The starting design was an antibody Fv that sat mostly on the loops of a viral target, a virion structural protein.

Target: MATRPNIKLLKGVDNNVYALLNAQTGYPAVTVGAALRIQNKGGPDVYIQEGLASIEVNGGTTLTTNKQACTKSDAVGVIATCINNTIINVEVI

Starting design: VH: QVQLVQSGAEVKKPGASVKVSCKASGYSFKGYSIHWVRQAPGQGLEWMGWIKPSMGLINFAQIFQGRVTLTRDTSISTAYMDLNRLKSDDTAVYYCARFPGSSPYMTEPIMDVWGAGTTVTVSS VL: DIQMTQSPSSLSASVGDRVTITCQASQDVEKYLNWYQQQPGKAPKLLIYDATKLQTGVPSRFSGSGSGTDFTFTISSLQPEDIGTYYCQQGDESDTFGGGTKLEIK

Co-folded model of the target and the binder:
Amino acid sequence: MATRPNIKLLKGVDNNVYALLNAQTGYPAVTVGAALRIQNKGGPDVYIQEGLASIEVNGGTTLTTNKQACTKSDAVGVIATCINNTIINVEVI
Amino acid sequence: QVQLVQSGAEVKKPGASVKVSCKASGYSFKGYSIHWVRQAPGQGLEWMGWIKPSMGLINFAQIFQGRVTLTRDTSISTAYMDLNRLKSDDTAVYYCARFPGSSPYMTEPIMDVWGAGTTVTVSS
Amino acid sequence: DIQMTQSPSSLSASVGDRVTITCQASQDVEKYLNWYQQQPGKAPKLLIYDATKLQTGVPSRFSGSGSGTDFTFTISSLQPEDIGTYYCQQGDESDTFGGGTKLEIK
Repeated sequence: MATRPNIKLLKGVDNNVYALLNAQTGYPAVTVGAALRIQNKGGPDVYIQEGLASIEVNGGTTLTTNKQACTKSDAVGVIATCINNTIINVEVI
Repeated sequence: QVQLVQSGAEVKKPGASVKVSCKASGYSFKGYSIHWVRQAPGQGLEWMGWIKPSMGLINFAQIFQGRVTLTRDTSISTAYMDLNRLKSDDTAVYYCARFPGSSPYMTEPIMDVWGAGTTVTVSS
Repeated sequence: DIQMTQSPSSLSASVGDRVTITCQASQDVEKYLNWYQQQPGKAPKLLIYDATKLQTGVPSRFSGSGSGTDFTFTISSLQPEDIGTYYCQQGDESDTFGGGTKLEIK
């Protein structure tokens, strides 16, 4: 099984993590709702939240550099937001 | 239809402050950053900063640090730009805009949307 | 903030000419580089995003190339309606614009 590449996050938008995973050419499709381990590989903080709604003030989980968090199975989406473009690594678990 | 409607022209004296509003319609205001860009007469575009309305995340150009405040009211889909301690060289047209958010994993960007601009004149 | 150096600051060309404008970023911005056109009296309009991708409704004579720090914008065959000022904008850190290139028709 090939190692999955890091995902680029765009600053100032709601990044749909499942959609970004599935945009990676040459890797198996990821079913929406698969549990994910998400690790911040860049310098800027990454804010993540299950669902498709925008993260509100004081919402979501903050991942500082190298920190990781897991999503539950059955999430209808995962939104990631950041103040500067950065990268995350995502593994299906 | 997607649009950004800005408040009207302002005339200010040096040392005053100005607040320009930018009302969004036709799209999900919370999901996209609003950028502020100014253009002095005969000059190029100068990026001032952006705000993402949902969390209130802000970034701005270093030259405006301490002078610019970016806020929003999500209940009325409106972003605001406050510039204080005005100087004559702050005379410009101030635009709000929704810039395209795109990545290599998407086939099309969101269309850029610009307000019509707000002329701010700073004179004694 | 990332500095964007745009060249030339102005140029004059004839209809049918190939026009080339360059931008250099002070640090690696990968592909996060846009090109805008501003016609006199109007707000700017996006032409190229992600360095190379043509925005919907933009004529194919416009193109962009480059990545990292060096970027090029090209009009393959200049038309009368292409008059205006062209700006690059990096979107990697902040959203800094280049100084602009004023394009005139001879």

All structures and outcomes here were predicted by computation, and none was tested experimentally. Numbering runs sequentially along each chain, not by an antibody scheme.

Heavy CDR-H2 lay against target Gly12, Tyr47, Ile55 and Ile83, while CDR-H3 reached helical Leu20 and Ala23. Salt bridges joined heavy Lys30 and Lys52 to target Glu56 and Asp14, and light Glu30 and Asp95 to target Lys8 and Lys11, respectively. Each trial modified the best design so far, called the reference.

## Trial 1

Heavy G31S+S54V+Y105W came with light D95E. Heavy Gly31 had grazed the target's Gly12 loop, heavy Ser54 had hydrogen-bonded to the target Ile55 backbone, and heavy Tyr105 had rested on target Leu20 and Ala23. Light Asp95 had paired with target Lys11.

Predicted binding was greatly reduced. The variant could not be placed reliably, so contacts offered no explanation.

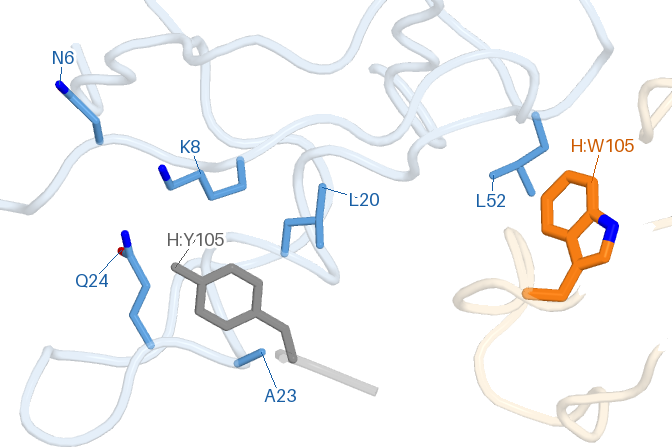
Heavy Y105W is overlaid on the earlier pose near target Leu20 and Ala23, with the old side chain gray, the new orange and target residues blue. Here and below, any dashes link polar atoms that lie close in one sampled model; the text follows the consensus of the predictions, so the two can differ.

## Trial 2

Heavy S54V+M55F replaced the serine bonded to target Ile55 and the methionine lying against target Tyr47, Ile55 and Glu56.

The variant was predicted to bind far worse, and its placement was again uncertain. This stretch of CDR-H2 may have lacked room for branching or extra bulk.

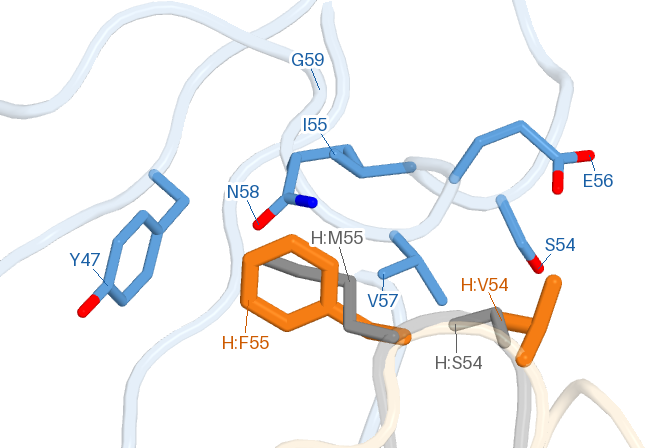
Heavy S54V+M55F appears with target Tyr47, Ile55 and Glu56.

## Trial 3

Heavy Y32F removed a hydroxyl from a residue grazing target Gly12. Light D92N neutralized one hydrogen-bonded to target Asn85.

Predicted binding improved, and this became the reference. Both contacts persisted, leaving the gain unexplained.

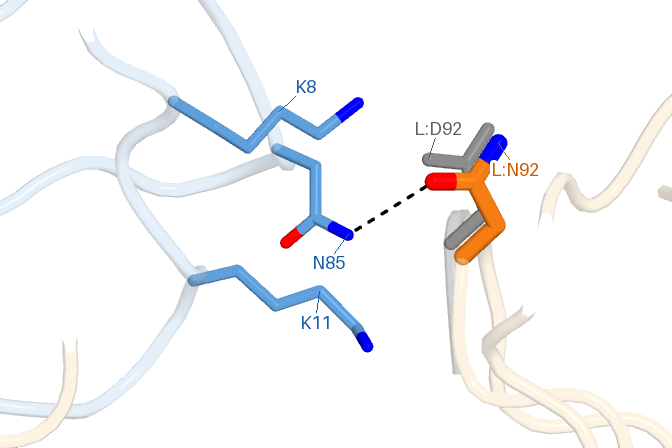
Light D92N is shown beside target Lys8, Lys11 and Asn85.

## Trial 4

Heavy S54G+Y105R altered the residues contacting target Ile55 and Leu20. Light N92E+E93D altered those bonding to target Asn85 and brushing Asn84.

Predicted binding was essentially unchanged, so the reference stayed. Heavy Gly54 lost the hydrogen bond, but heavy Arg105 bonded to target Asn15 and the Lys8 backbone, and light Glu92 formed a salt bridge with target Lys8. Gains and losses may have cancelled.

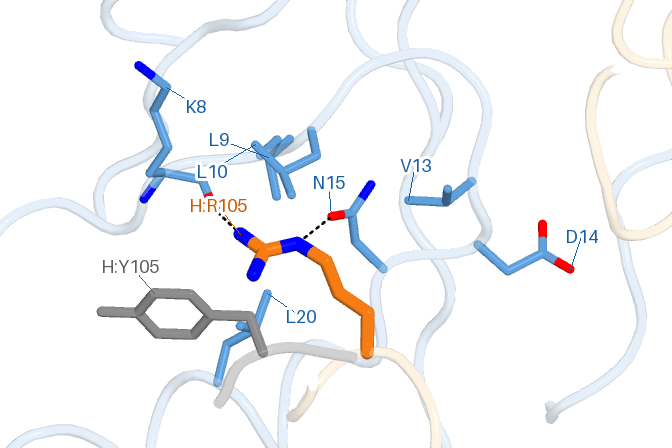
Heavy Y105R is shown near target Lys8, Leu10 and Asn15, with the old binder overlaid on the new pose.

## Trial 5

Heavy M106Y changed a residue skimming target Leu10, while light E30Y replaced a salt-bridge partner of target Lys8.

The pair was predicted to be damaging. Heavy Tyr106 still only skimmed the target, and light Tyr30 found no lasting contact, suggesting that a useful charge pair had gone uncompensated.

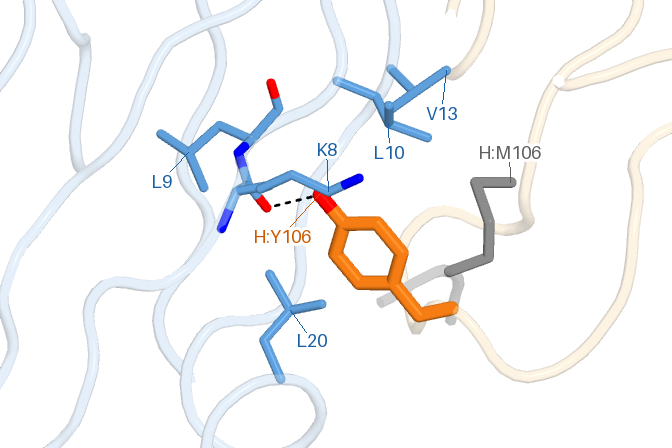
Heavy M106Y appears with target Leu10, Val13 and Leu20.

## Trial 6

Heavy K52L replaced the lysine that covered target Gly12 and Val13 and paired with Asp14. Light N92H replaced the asparagine bonded to target Asn85.

The changes were predicted to be tolerated, without displacing the reference. Both polar links disappeared, but heavy Leu52 met target Gly12 and Thr81, and heavy Gly31 gained a backbone bond to target Asp14, perhaps compensating.

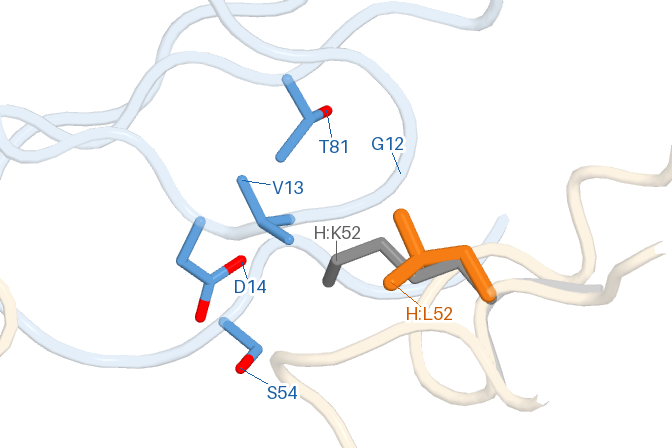
Heavy K52L is drawn with target Gly12, Asp14 and Thr81.

## Trial 7

Heavy K30R+S33A+I58T changed residues that paired with target Glu56, bonded to Gly12 and grazed Ile83, respectively. Light Y32L removed a ring lying against target Lys8 and Leu10.

Predicted binding stayed about level, and the reference was retained. Light-chain contacts thinned, but heavy Arg30 kept the salt bridge and heavy Ala33 kept a backbone bond to target Gly12, which probably limited the cost.

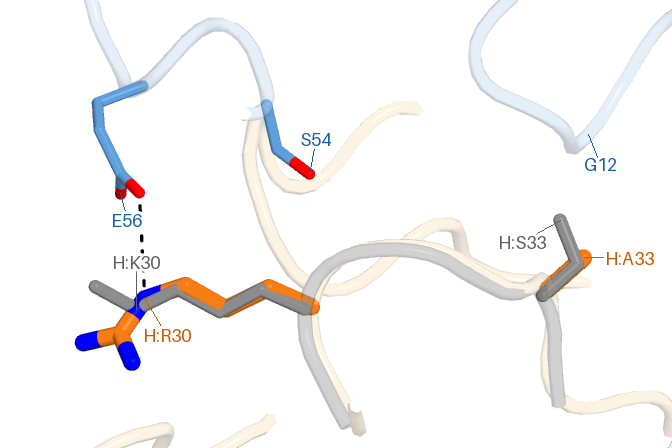
Heavy K30R+S33A appears with target Gly12 and Glu56.

## Trial 8

Heavy P104I replaced a proline brushing target Leu20 and Ala23, and light N92V replaced the amide bonded to target Asn85.

Together they were expected to reduce affinity. Heavy Ile104 made no lasting contact, and valine's side chain could not hydrogen-bond. Losing that bond or proline's rigidity may have been responsible.

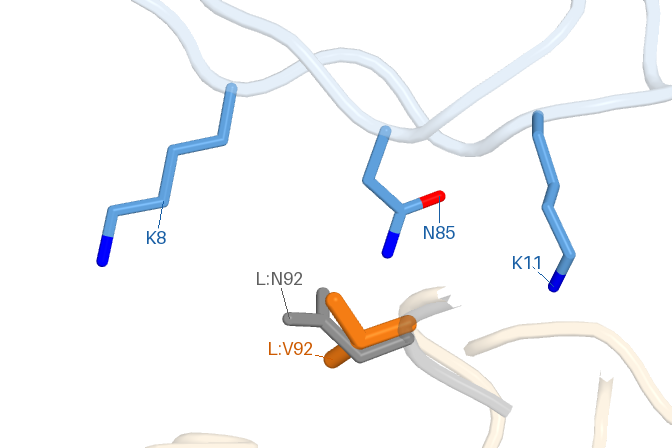
Light N92V is shown near target Lys8, Lys11 and Asn85.

## Trial 9

Heavy S103N+Y105D changed a CDR-H3 serine skimming target Leu10 and the tyrosine resting on target Leu20.

Predicted binding hardly moved, and the reference stood. Both new residues met the target only faintly, suggesting that the tyrosine's packing contributed little in this setting.

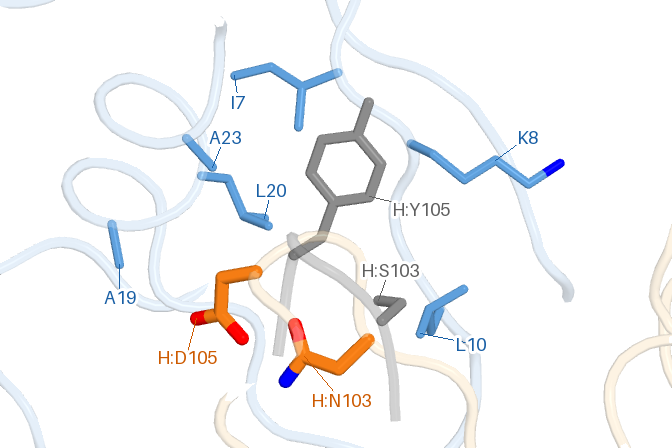
Heavy S103N+Y105D appears with target Leu10, Leu20 and Ala23.

## Trial 10

Heavy L57W+Y105L+T107N accompanied light D95Q. Heavy Leu57 and Tyr105 had lain against target Tyr47 and Leu20, heavy Thr107 had lacked a regular partner, and light Asp95 had paired with target Lys11.

The set was predicted to destabilize the complex. The pose shifted, and although heavy Trp57 packed more widely, target Lys11 lost its salt bridge and its bond to light Gly91. Extra packing apparently could not offset the disruption.

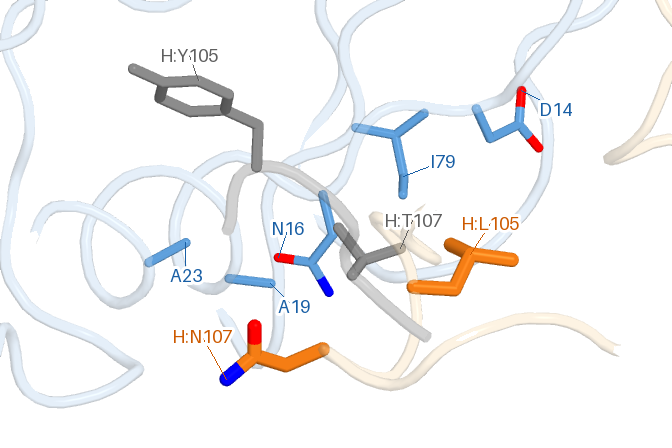
Heavy Y105L+T107N is shown near target Asp14 and Ala19, with the old binder overlaid on the new pose.

## Trial 11

Heavy S54Y and light N92Q enlarged the residues hydrogen-bonded to target Ile55 and Asn85, respectively.

Predicted binding fell sharply. Light Gln92 kept its bond and added one to target Lys8. Heavy Tyr54 lost its own and leaned on target Glu56, which parted from heavy Lys30 and Met55. The ring probably crowded this patch.

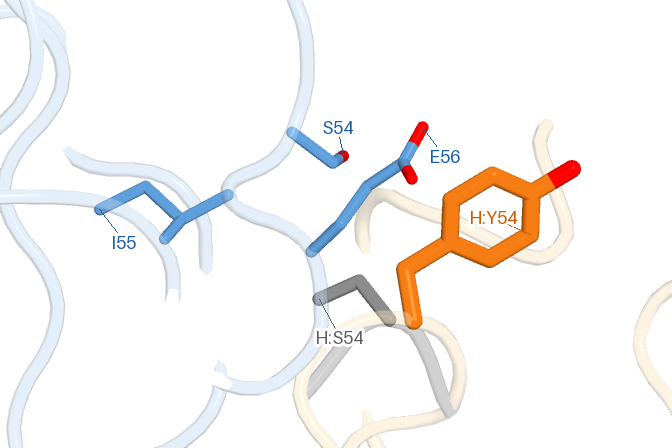
Heavy S54Y is drawn beside target Ser54, Ile55 and Glu56.

## Trial 12

Heavy S103D and light N92E put acids where serine had grazed target Leu10 and asparagine had bonded to target Asn85.

The variant was predicted to bind better and became the reference. Heavy Asp103 had no lasting contact, whereas light Glu92 paired with target Lys8 and held target Asn85 through both backbone and side chain. Glutamate's reach and charge plausibly helped, though it was never tested alone and trial 4, which included it, brought no net gain.

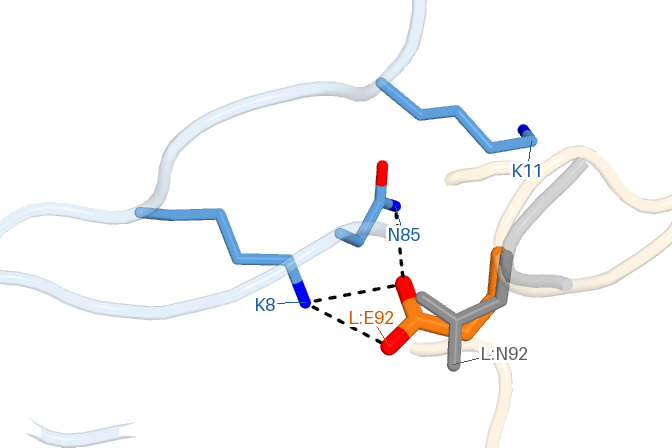
Light N92E appears with target Lys8, Lys11 and Asn85.

## Trial 13

Heavy S28N+D103W came with light Y32L+E93D. Of the old residues, only light Tyr32 had consistently touched the target, at Lys8 and Leu10.

The combination was predicted to be advantageous and became the reference. Heavy Trp103 and Pro104 settled against target Ala23, heavy Tyr105 bonded to the target Lys8 backbone, and light Leu32 retained target Leu10. Better seating of CDR-H3 on the hydrophobic helix was a plausible reason, although no change was isolated.

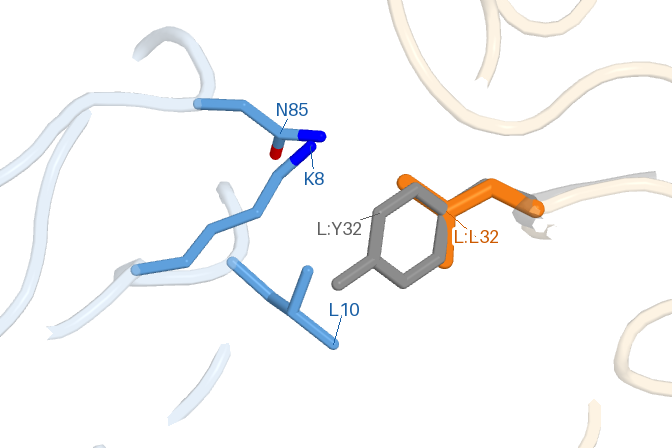
Light Y32L is shown with target Lys8, Leu10 and Asn85.

## Trial 14

Heavy S54I replaced the serine bonded to target Ile55, and light E30N neutralized a partner of target Lys8.

The pair was predicted to be severely damaging. Light Asn30 disengaged, while heavy Ile54 pressed on target Ser54 and Glu56, and heavy Lys30 lost its salt bridge. As in trial 11, crowding seemed to disturb a neighbouring charge pair.

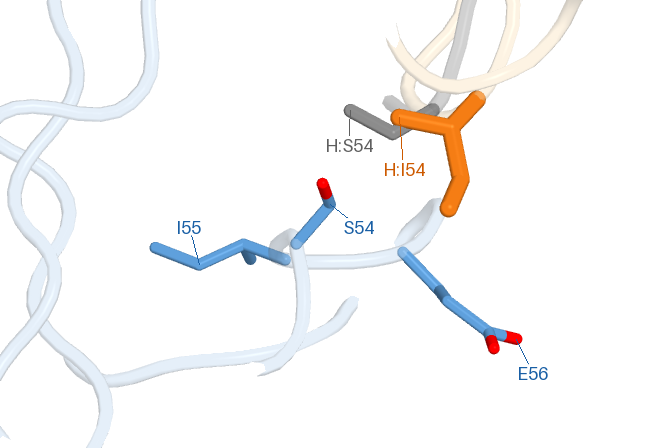
Heavy S54I appears beside target Ser54, Ile55 and Glu56.

## Trial 15

Heavy K30G+G31D+K52L+Y105L replaced the lysines paired with target Glu56 and Asp14, a glycine grazing target Asp14 and Ser54, and the tyrosine spanning target Lys8, Leu10 and Leu20.

A large loss of affinity was predicted. Both salt bridges vanished, CDR-H3 packing receded, and heavy Asp31 sat close to target Asp14, where like charges probably repelled.

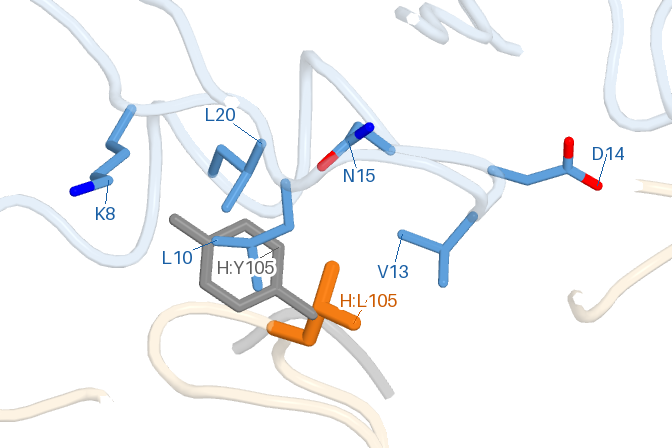
Heavy Y105L is drawn with target Lys8, Asp14 and Leu20.

## Trial 16

Heavy K52I joined light L32S+G91W+D93L. Heavy Lys52 had paired with target Asp14. The three light residues had, in order, touched target Leu10, made backbone bonds to Lys11 and Asn85, and brushed Lys11 and Asn84.

The variant was predicted to bind far worse. Heavy Ile52 turned to target Thr81 and Ile83, and light Trp91 gained packing but lost the bond to target Asn85. Since trial 6 had tolerated losing heavy Lys52, isoleucine's branching or the light-chain changes may have mattered more than charge.

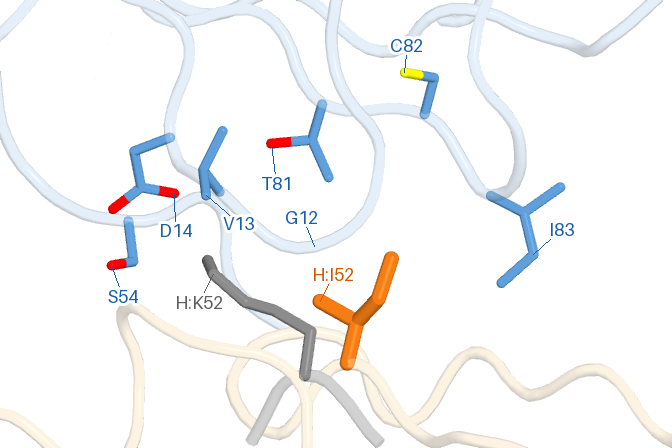
Heavy K52I appears with target Asp14, Thr81 and Ile83.

## Trial 17

Heavy K30Y+K52R replaced the lysines paired with target Glu56 and Asp14.

Predicted binding was reduced. Heavy Arg52 preserved its salt bridge, while heavy Tyr30 offered target Glu56 only packing and a hydrogen bond, making the lost charge the likelier cause.

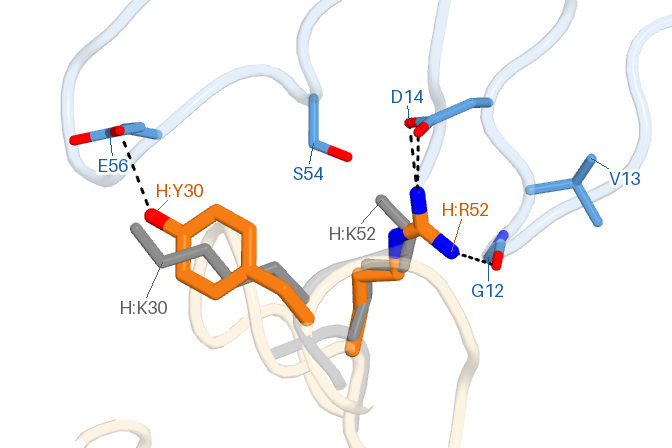
Heavy K30Y+K52R is shown near target Asp14 and Glu56.

## What the predictions favor

The best design came from trial 13 and was predicted to bind far better than the start, with a confidently modelled interface. It carried heavy S28N+Y32F+S103W and light Y32L+D92E+E93D.

Final design: VH: QVQLVQSGAEVKKPGASVKVSCKASGYNFKGFSIHWVRQAPGQGLEWMGWIKPSMGLINFAQIFQGRVTLTRDTSISTAYMDLNRLKSDDTAVYYCARFPGSWPYMTEPIMDVWGAGTTVTVSS VL: DIQMTQSPSSLSASVGDRVTITCQASQDVEKLLNWYQQQPGKAPKLLIYDATKLQTGVPSRFSGSGSGTDFTFTISSLQPEDIGTYYCQQGEDSDTFGGGTKLEIK

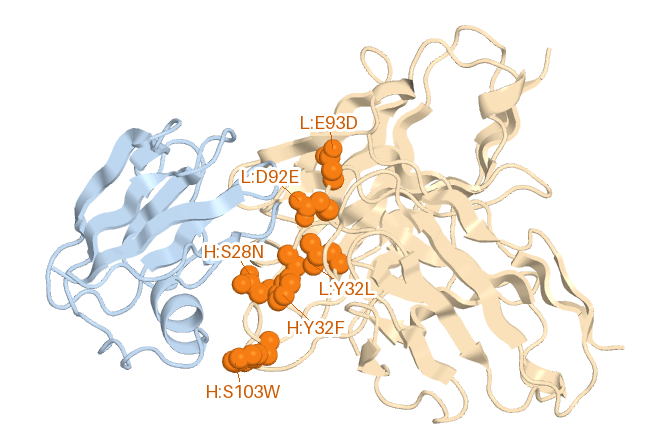
The whole final complex shows the target in pale blue, the binder in pale orange and side chains differing from the start as orange spheres.

Because changes always came in groups, preferences at single positions remain inferences. The predictions favor acids at light 30, 92 and 95, facing target Lys8 and Lys11, with light Glu92 also bonding to target Asn85. They favor a positive charge at heavy 30 opposite target Glu56, while the charge at heavy 52 appears less essential.

For packing, they favor retaining heavy Trp50, Met55 and Leu57 over target Ile83, Ile55 and Tyr47, and placing heavy Trp103, Pro104 and Tyr105 along target Leu20 and Ala23. Heavy 54 is best kept small, as serine or glycine, since every variant with something larger was predicted to bind far worse. The predictions argue against crowding that position, placing an acid beside target Asp14, or giving up the salt bridges to target Lys8, Lys11 and Glu56.